The target was phosphopantetheine adenylyltransferase from Mollicutes.

Target sequence: MKRAIYPGSFDPFHEGHLNILLKASKLFDEVIIVITKNIAKNSNPDLKSRVDKIKLMTKDIKNVKIEINENQLTAEFAKNRDVQYVVRGIRDAQTLEYEIELNDGNKSLFKDLETVLFLSDNENRKISSSLLKEIEKYKNKEN

Starting minibinder sequence: DIKAIEKEIFPLPPEEQVKKFEEVLKEYREKIKNASPGERKKLTRDFIIILPNKHDARKEAAKEKANQ

Predicted starting complex, target first:
Amino acid sequence: MKRAIYPGSFDPFHEGHLNILLKASKLFDEVIIVITKNIAKNSNPDLKSRVDKIKLMTKDIKNVKIEINENQLTAEFAKNRDVQYVVRGIRDAQTLEYEIELNDGNKSLFKDLETVLFLSDNENRKISSSLLKEIEKYKNKEN
Amino acid sequence: DIKAIEKEIFPLPPEEQVKKFEEVLKEYREKIKNASPGERKKLTRDFIIILPNKHDARKEAAKEKANQ
């Protein structure tokens, strides 16, 4: 049985998070959504409302459960449950840089923890103008 | 103290938060390089606690730019 954790503040949980969760739920036997408490600057939203929203949005996914991480680092939370996979989503290069640093830190705390990165579905990602011009160049030369 | 650092930085505008948290993270990277194994683990824990704050501030700064 392969289990993964999917940690985040989820404040709020949204369609982008659901997209990543759905990909993870197809790969793992169980995915544990882990609501992490963080220090919000000027807000501390009701934890119950976050849990309720996740329950509503994930009600049709059978291999998912929700847990709350009050005060452990992700690597510690995973180690205490003998879960060796952590799922993250990325949408751009800046996020990847952050995820690499986070992974390096996590592995120093729990060596057997593996980070699985899913790319968000990219409905808004733009193909570069240079690439488009290059493609058109070759299309014209075919004639 | 991480909480003291956060309390001092969080009131600042998002772009300034990014700069301040980057300075703090840079200091931690240097301390981690020079630390004994036991100290390194403690410092790495602090680094992992602070790192998301810079990430969140960067996201907020990007939102403000998009609204200009």
């Amino acid at each position: 049985m392969k289990r993964a954790i999917y940690p985040g503040s989820f404040d709020p949980f949204h369609e982008g998070h659901l997209n990543i969760l759905l990909k993870a739920s197809k790969l793992f036997d169980e995915v544990i959504i882990v609501i992490t408490k963080n220090i919000a600057k000027n807000s501390n939203p009701d934890l119950k409302s976050r849990v309720d929203k996740i329950k509503l949005m994930t009600k049709d996914i059978k291999n998912v459960k929700i847990e709350i991480n009050e005060n452990q680092l992700t690597a510690e939370f995973a180690k205490n449950r003998d879960v060796q996979y952590v799922v993250r989503g990325i949408r751009d290069a800046q996020t990847l840089e952050y995820e690499i640093e986070l992974n390096d830190g996590n592995k120093s705390l729990f060596k057997d923890l593996e980070t699985v990165l899913f790319l968000s579905d990219n409905e808004n990602r733009k193909i570069s103008s240079s690439l488009l011009k290059e493609i058109e160049k070759y299309k014209n030369k075919e004639n | 103290d991480i909480k003291a650092i956060e309390k001092e930085i969080f009131p600042l505008p998002p772009e300034e938060q990014v700069k301040k948290f980057e300075e703090v993270l840079k200091e931690y990277r240097e301390k981690i390089k020079n630390a004994s194994p036991g100290e390194r683990k403690k410092l790495t824990r602090d680094f992992i606690i602070i790192l998301p704050n810079k990430h969140d501030a960067r996201k907020e700064a990007a939102k403000e730019k998009a609204n200009q």

Every structure and binding outcome described here came from computational prediction, and none was measured.

We began with H55L, in the binder's third helix, where the histidine had rested against the target's Y98. This mutant was predicted to be severely damaging. The model could not place it on the target with confidence, so there were no new contacts to explain why, and the starting sequence remained the working design.

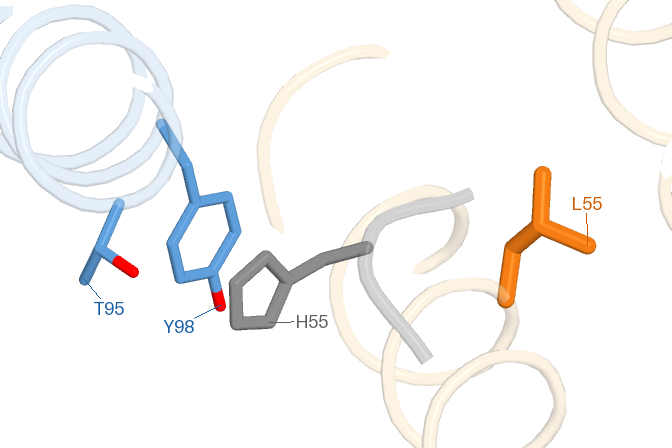
H55L is overlaid on the starting pose near T95 and Y98, with the old side chain in gray, the new one in orange and target residues in blue. These views use one predicted model apiece and draw its polar contacts as dashes; some don't hold up in repeat predictions, and the text doesn't count them.

The next mutant combined R29N and L51M. R29, in the second helix, had formed a salt bridge with the target's E101, while L51, in the third, had nestled against Y98, E101 and L102. The pair was predicted to destabilize the complex and was dropped. No reliable pose emerged. Asparagine lacks arginine's charge and reach, and methionine is more flexible than leucine, so either change could have been responsible.

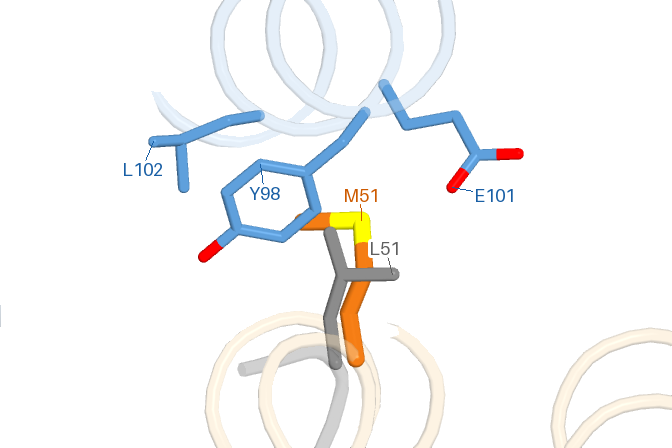
L51M is shown with the target's Y98, E101 and L102.

L51A then altered that same leucine alone, at its seat against Y98, E101 and L102. The prediction was that this would be damaging, and we kept the leucine. The binding mode became uncertain, plausibly because alanine's methyl group was too small to cover that stretch of target helix.

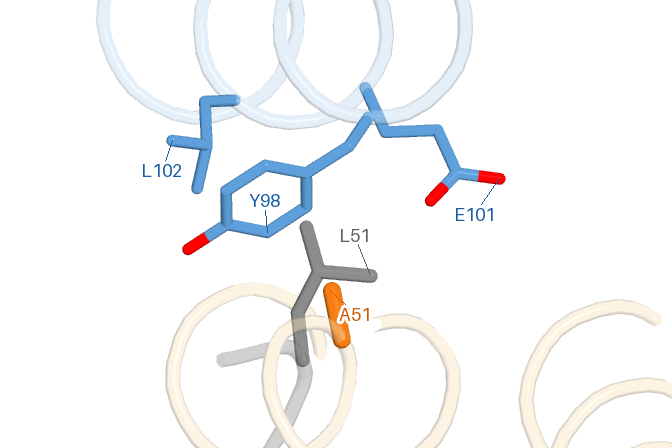
L51A is shown beside the target's Y98, E101 and L102.

R45F replaced a third-helix arginine that lay against the target's L73 and L109 and paired its charge with E76. It was predicted to destabilize the complex greatly and was rejected. No dependable arrangement was found. Phenylalanine can pack against leucines but cannot form a salt bridge, which suggested that this site needed a positive tip as well as a greasy stalk.

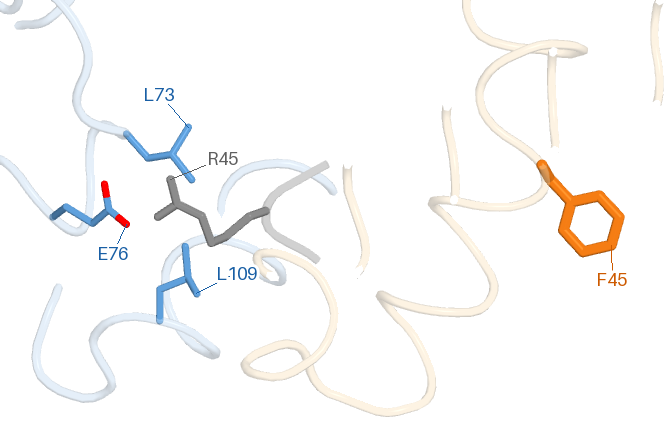
R45F is overlaid on the starting pose among the target's L73, E76 and L109.

In the first helix, F10E changed a residue that had no consistent contact with the target. It was predicted to be tolerated, without a gain that would justify keeping it. The glutamate found no steady partner either, although the binder's I49 now touched the target's L73. Position 10 apparently mattered little in this pose.

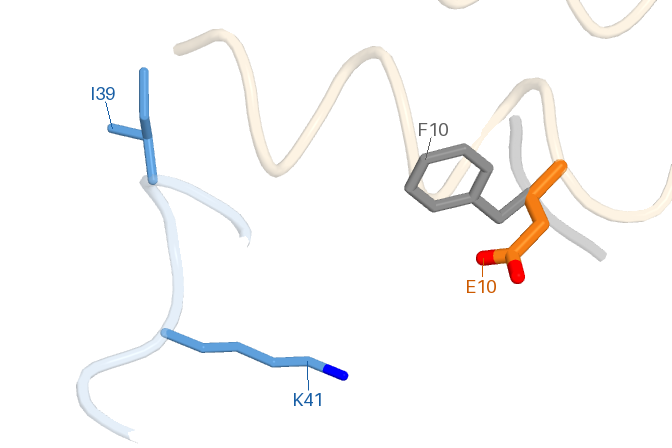
F10E is shown near the target's I39 and K41.

With H55V, we returned to the histidine lying against the target's Y98. Valine was predicted to be damaging, so the histidine stayed. The pose could not be trusted, leaving the cause open, though valine's short, branched side chain is generally a poor fit for helices.

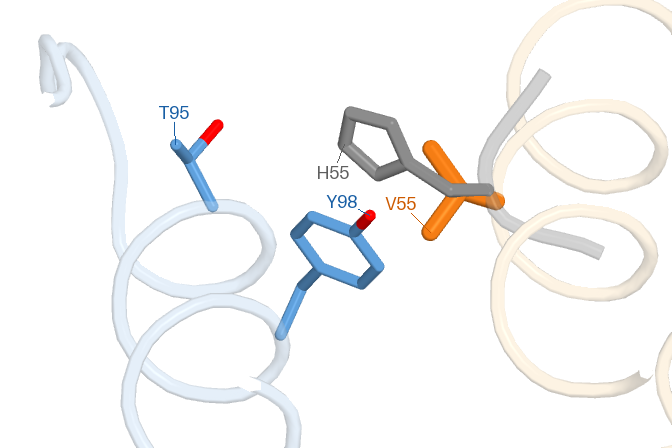
H55V is shown with the target's T95 and Y98.

K31M altered a second-helix lysine that did not steadily engage the target. The change was predicted to be neutral and was not retained. Methionine likewise stayed out of contact, which probably explained the indifference.

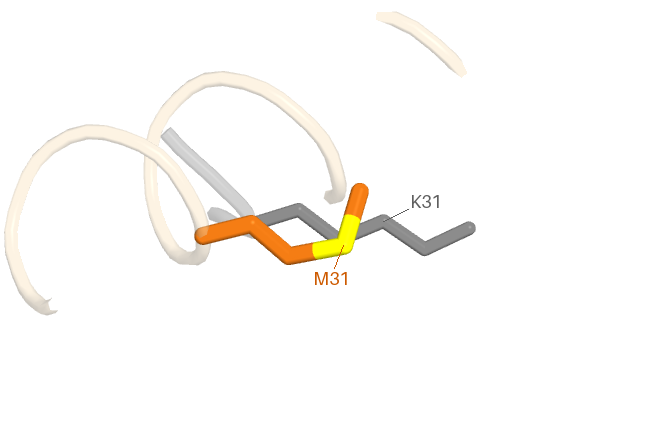
K31M is shown with no target residue close enough to draw.

E6Q removed the charge from a first-helix glutamate with no regular partner on the target. This was predicted to be tolerated, and the working design stood. The glutamine made no lasting contact. Elsewhere, the binder's K54 and R58 formed salt bridges with the target's E101 and E97, respectively, but these brought no evident benefit.

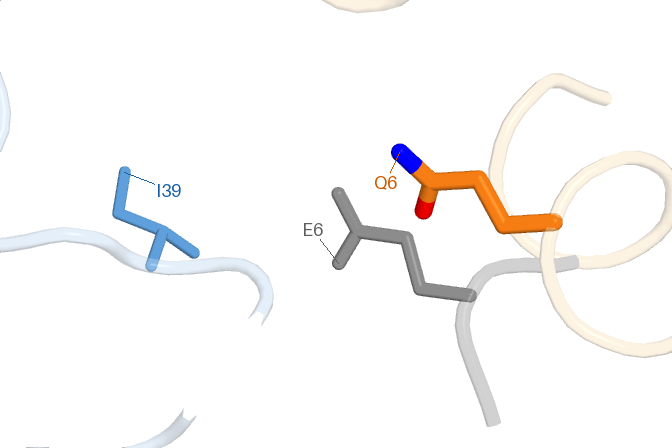
E6Q is shown near the target's I39.

K54Q and K63E came together, both in the third helix. K54 had only grazed the target's E101, and K63 had no steady contact. This mutant was predicted to stabilize the complex and became the working design. Q54 had no consistent partner, whereas E63 hydrogen-bonded to the target's S128. That bond may have helped, as may the lower positive charge, but the contributions of the two changes could not be separated.

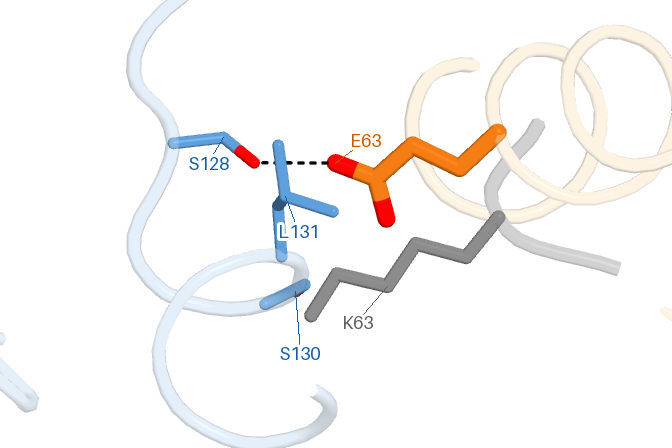
K63E is shown with the target's S128, S130 and L131.

On this background we tried H55L again, replacing the histidine that leaned on the target's Y98. Now it was predicted to be advantageous, and it was carried forward. The pose shifted, and leucine packed against both T95 and Y98. The binder's E22 gained packing and a hydrogen bond with Y98, and its F10 reached the target's N38. Leucine's nonpolar surface seemed to suit the threonine methyl and tyrosine ring, but only in context. Since the earlier H55L mutant differed only at positions 54 and 63, one or both of those changes had presumably made this fit accessible.

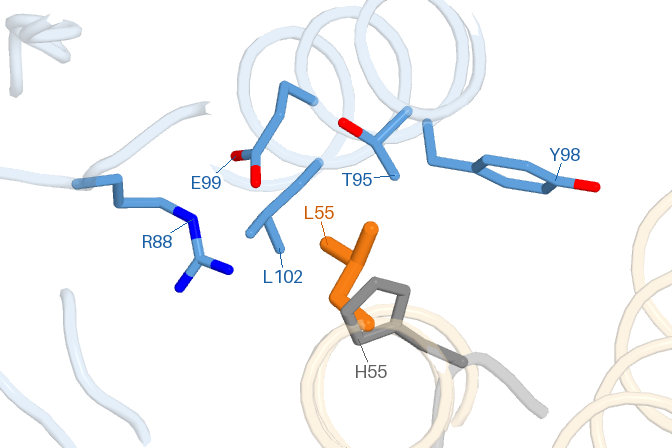
H55L is shown among the target's R88, T95, Y98, E99 and L102.

F47R exchanged a third-helix phenylalanine that lay against the target's E101. The model predicted that it would destabilize the complex, and it was discarded. Arginine did form a salt bridge with E101, and the binder's L55 picked up the target's E99. However, E22 lost its packing on the target's Y98, R58 lost its hydrogen bond to that tyrosine, and I48 parted from the target's L102. The new charge pair apparently did not repay those losses.

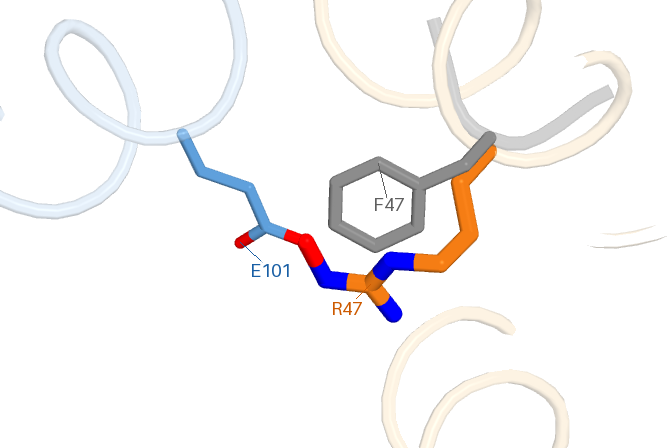
F47R is shown beside the target's E101.

Farther along the third helix, K59L replaced a lysine that just brushed the target's R91. It was predicted to be tolerated but no better, and was set aside. Leucine settled against the target's H14 and H17, and the binder's E60 hydrogen-bonded to H14. Nonpolar contact seemed to earn little in such polar surroundings.

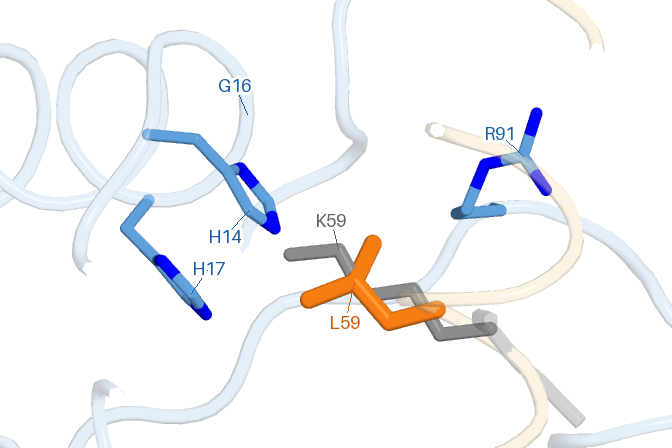
K59L is shown with the target's H14, G16, H17 and R91.

K59D put an acid in place of that same lysine at the edge of the target's R91. This change was predicted to be advantageous and entered the working design. Aspartate hydrogen-bonded to H14 and H17 and formed a salt bridge with R91. Nearby, the binder's D56 bonded to the backbone of the target's S9, and its E60 paired with the target's K41. Because leucine had also removed the positive charge without benefit, the gain probably came from the carboxylate's fit to these histidines and the arginine.

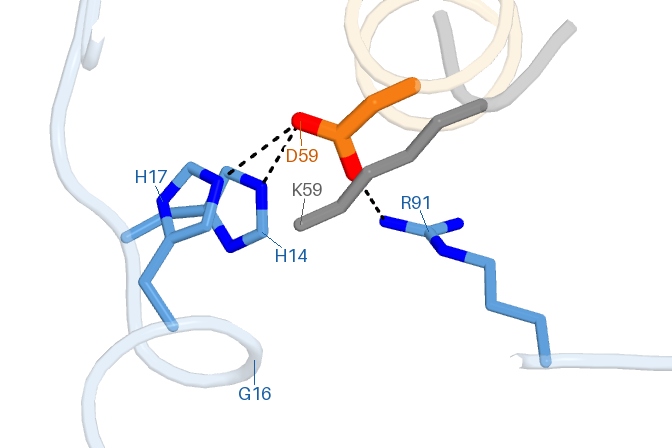
K59D is shown among the target's H14, G16, H17 and R91.

In the second helix, E22L replaced the glutamate that both packed against and hydrogen-bonded to the target's Y98. The mutant was predicted to be highly damaging and went no further. It had no credible pose. Leucine cannot accept a hydrogen bond from the tyrosine hydroxyl, a likely reason for the loss.

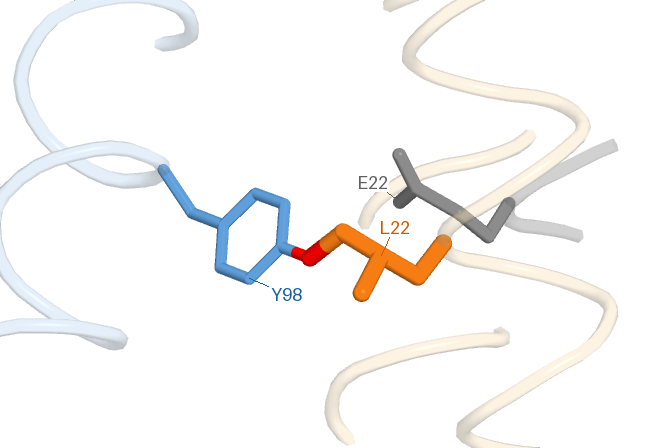
E22L is shown beside the target's Y98.

E22D shortened that same partner of Y98, and came with P37E, at a third-helix position lacking steady target contact. Together they were predicted to be tolerated, leaving the working design unchanged. D22 kept the hydrogen bond to Y98 but not the packing, E37 found no partner, and the binder's R58 lost its hold on Y98. Set beside E22L, this suggested that the hydrogen bond mattered more than the packing at position 22, although P37E might have masked a cost.

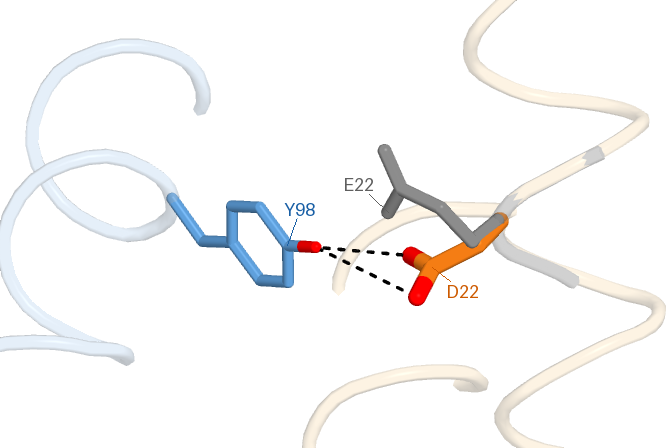
E22D is shown with the target's Y98.

K41R and F47Y made conservative changes in the third helix, where the binder's K41 had touched the target's L109 and F47 had rested on E101. The combination was predicted to destabilize the complex and was not adopted. R41 still met L109, and Y47 kept its packing while adding a hydrogen bond to E101. As with F47R, though, the bond from the binder's R58 to Y98 disappeared. A polar group at position 47 may have disturbed that region, but K41R could equally have contributed.

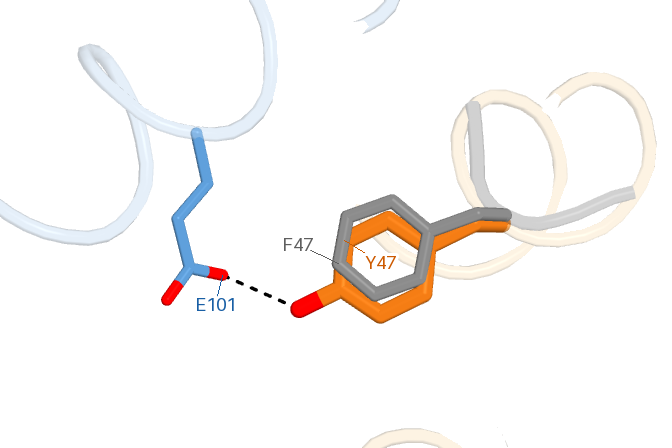
F47Y is shown beside the target's E101.

The best design overall therefore carried K54Q, H55L, K59D and K63E. It was predicted to form a far more stable complex than the starting design, with a confidently modelled interface.

Final sequence: DIKAIEKEIFPLPPEEQVKKFEEVLKEYREKIKNASPGERKKLTRDFIIILPNQLDARDEAAEEKANQ

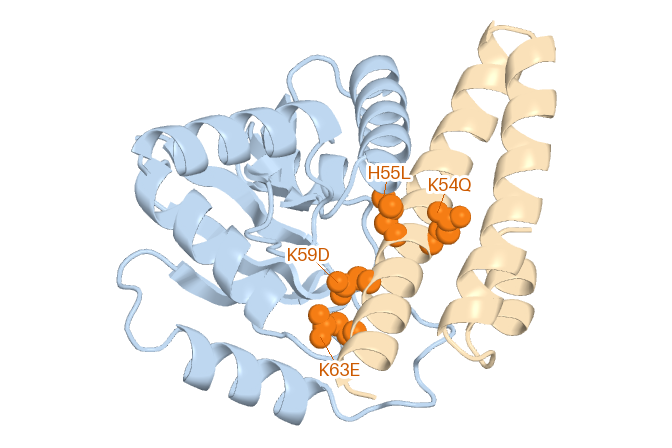
The whole final complex is shown with the target in pale blue, the binder in pale orange and the changed side chains as orange spheres.

What did this target want from a binder? The predictions favored a largely nonpolar third-helix face, with F47, I48, L51, P52 and L55 covering the target's Y98, E101, L102 and G105, and I48 and I49 meeting L73. Leucine at 55 was favored only once positions 54 and 63 had changed. Polar partners bordered this face: R45 paired with the target's E76, R29 with E101, and an acid at 22 hydrogen-bonded to Y98, as did R58.

Toward the end of that helix, the predictions favored acids. D59 engaged the target's H14, H17 and R91, while E63 now lay against H14 and paired with R91. D56 and E60 bonded to the target's S9, with E60 also reaching its K41.

The predictions argued against shrinking L51, putting nonpolar residues in place of R45 or E22, and trading F47 for a polar contact with E101 at the expense of the contacts around Y98.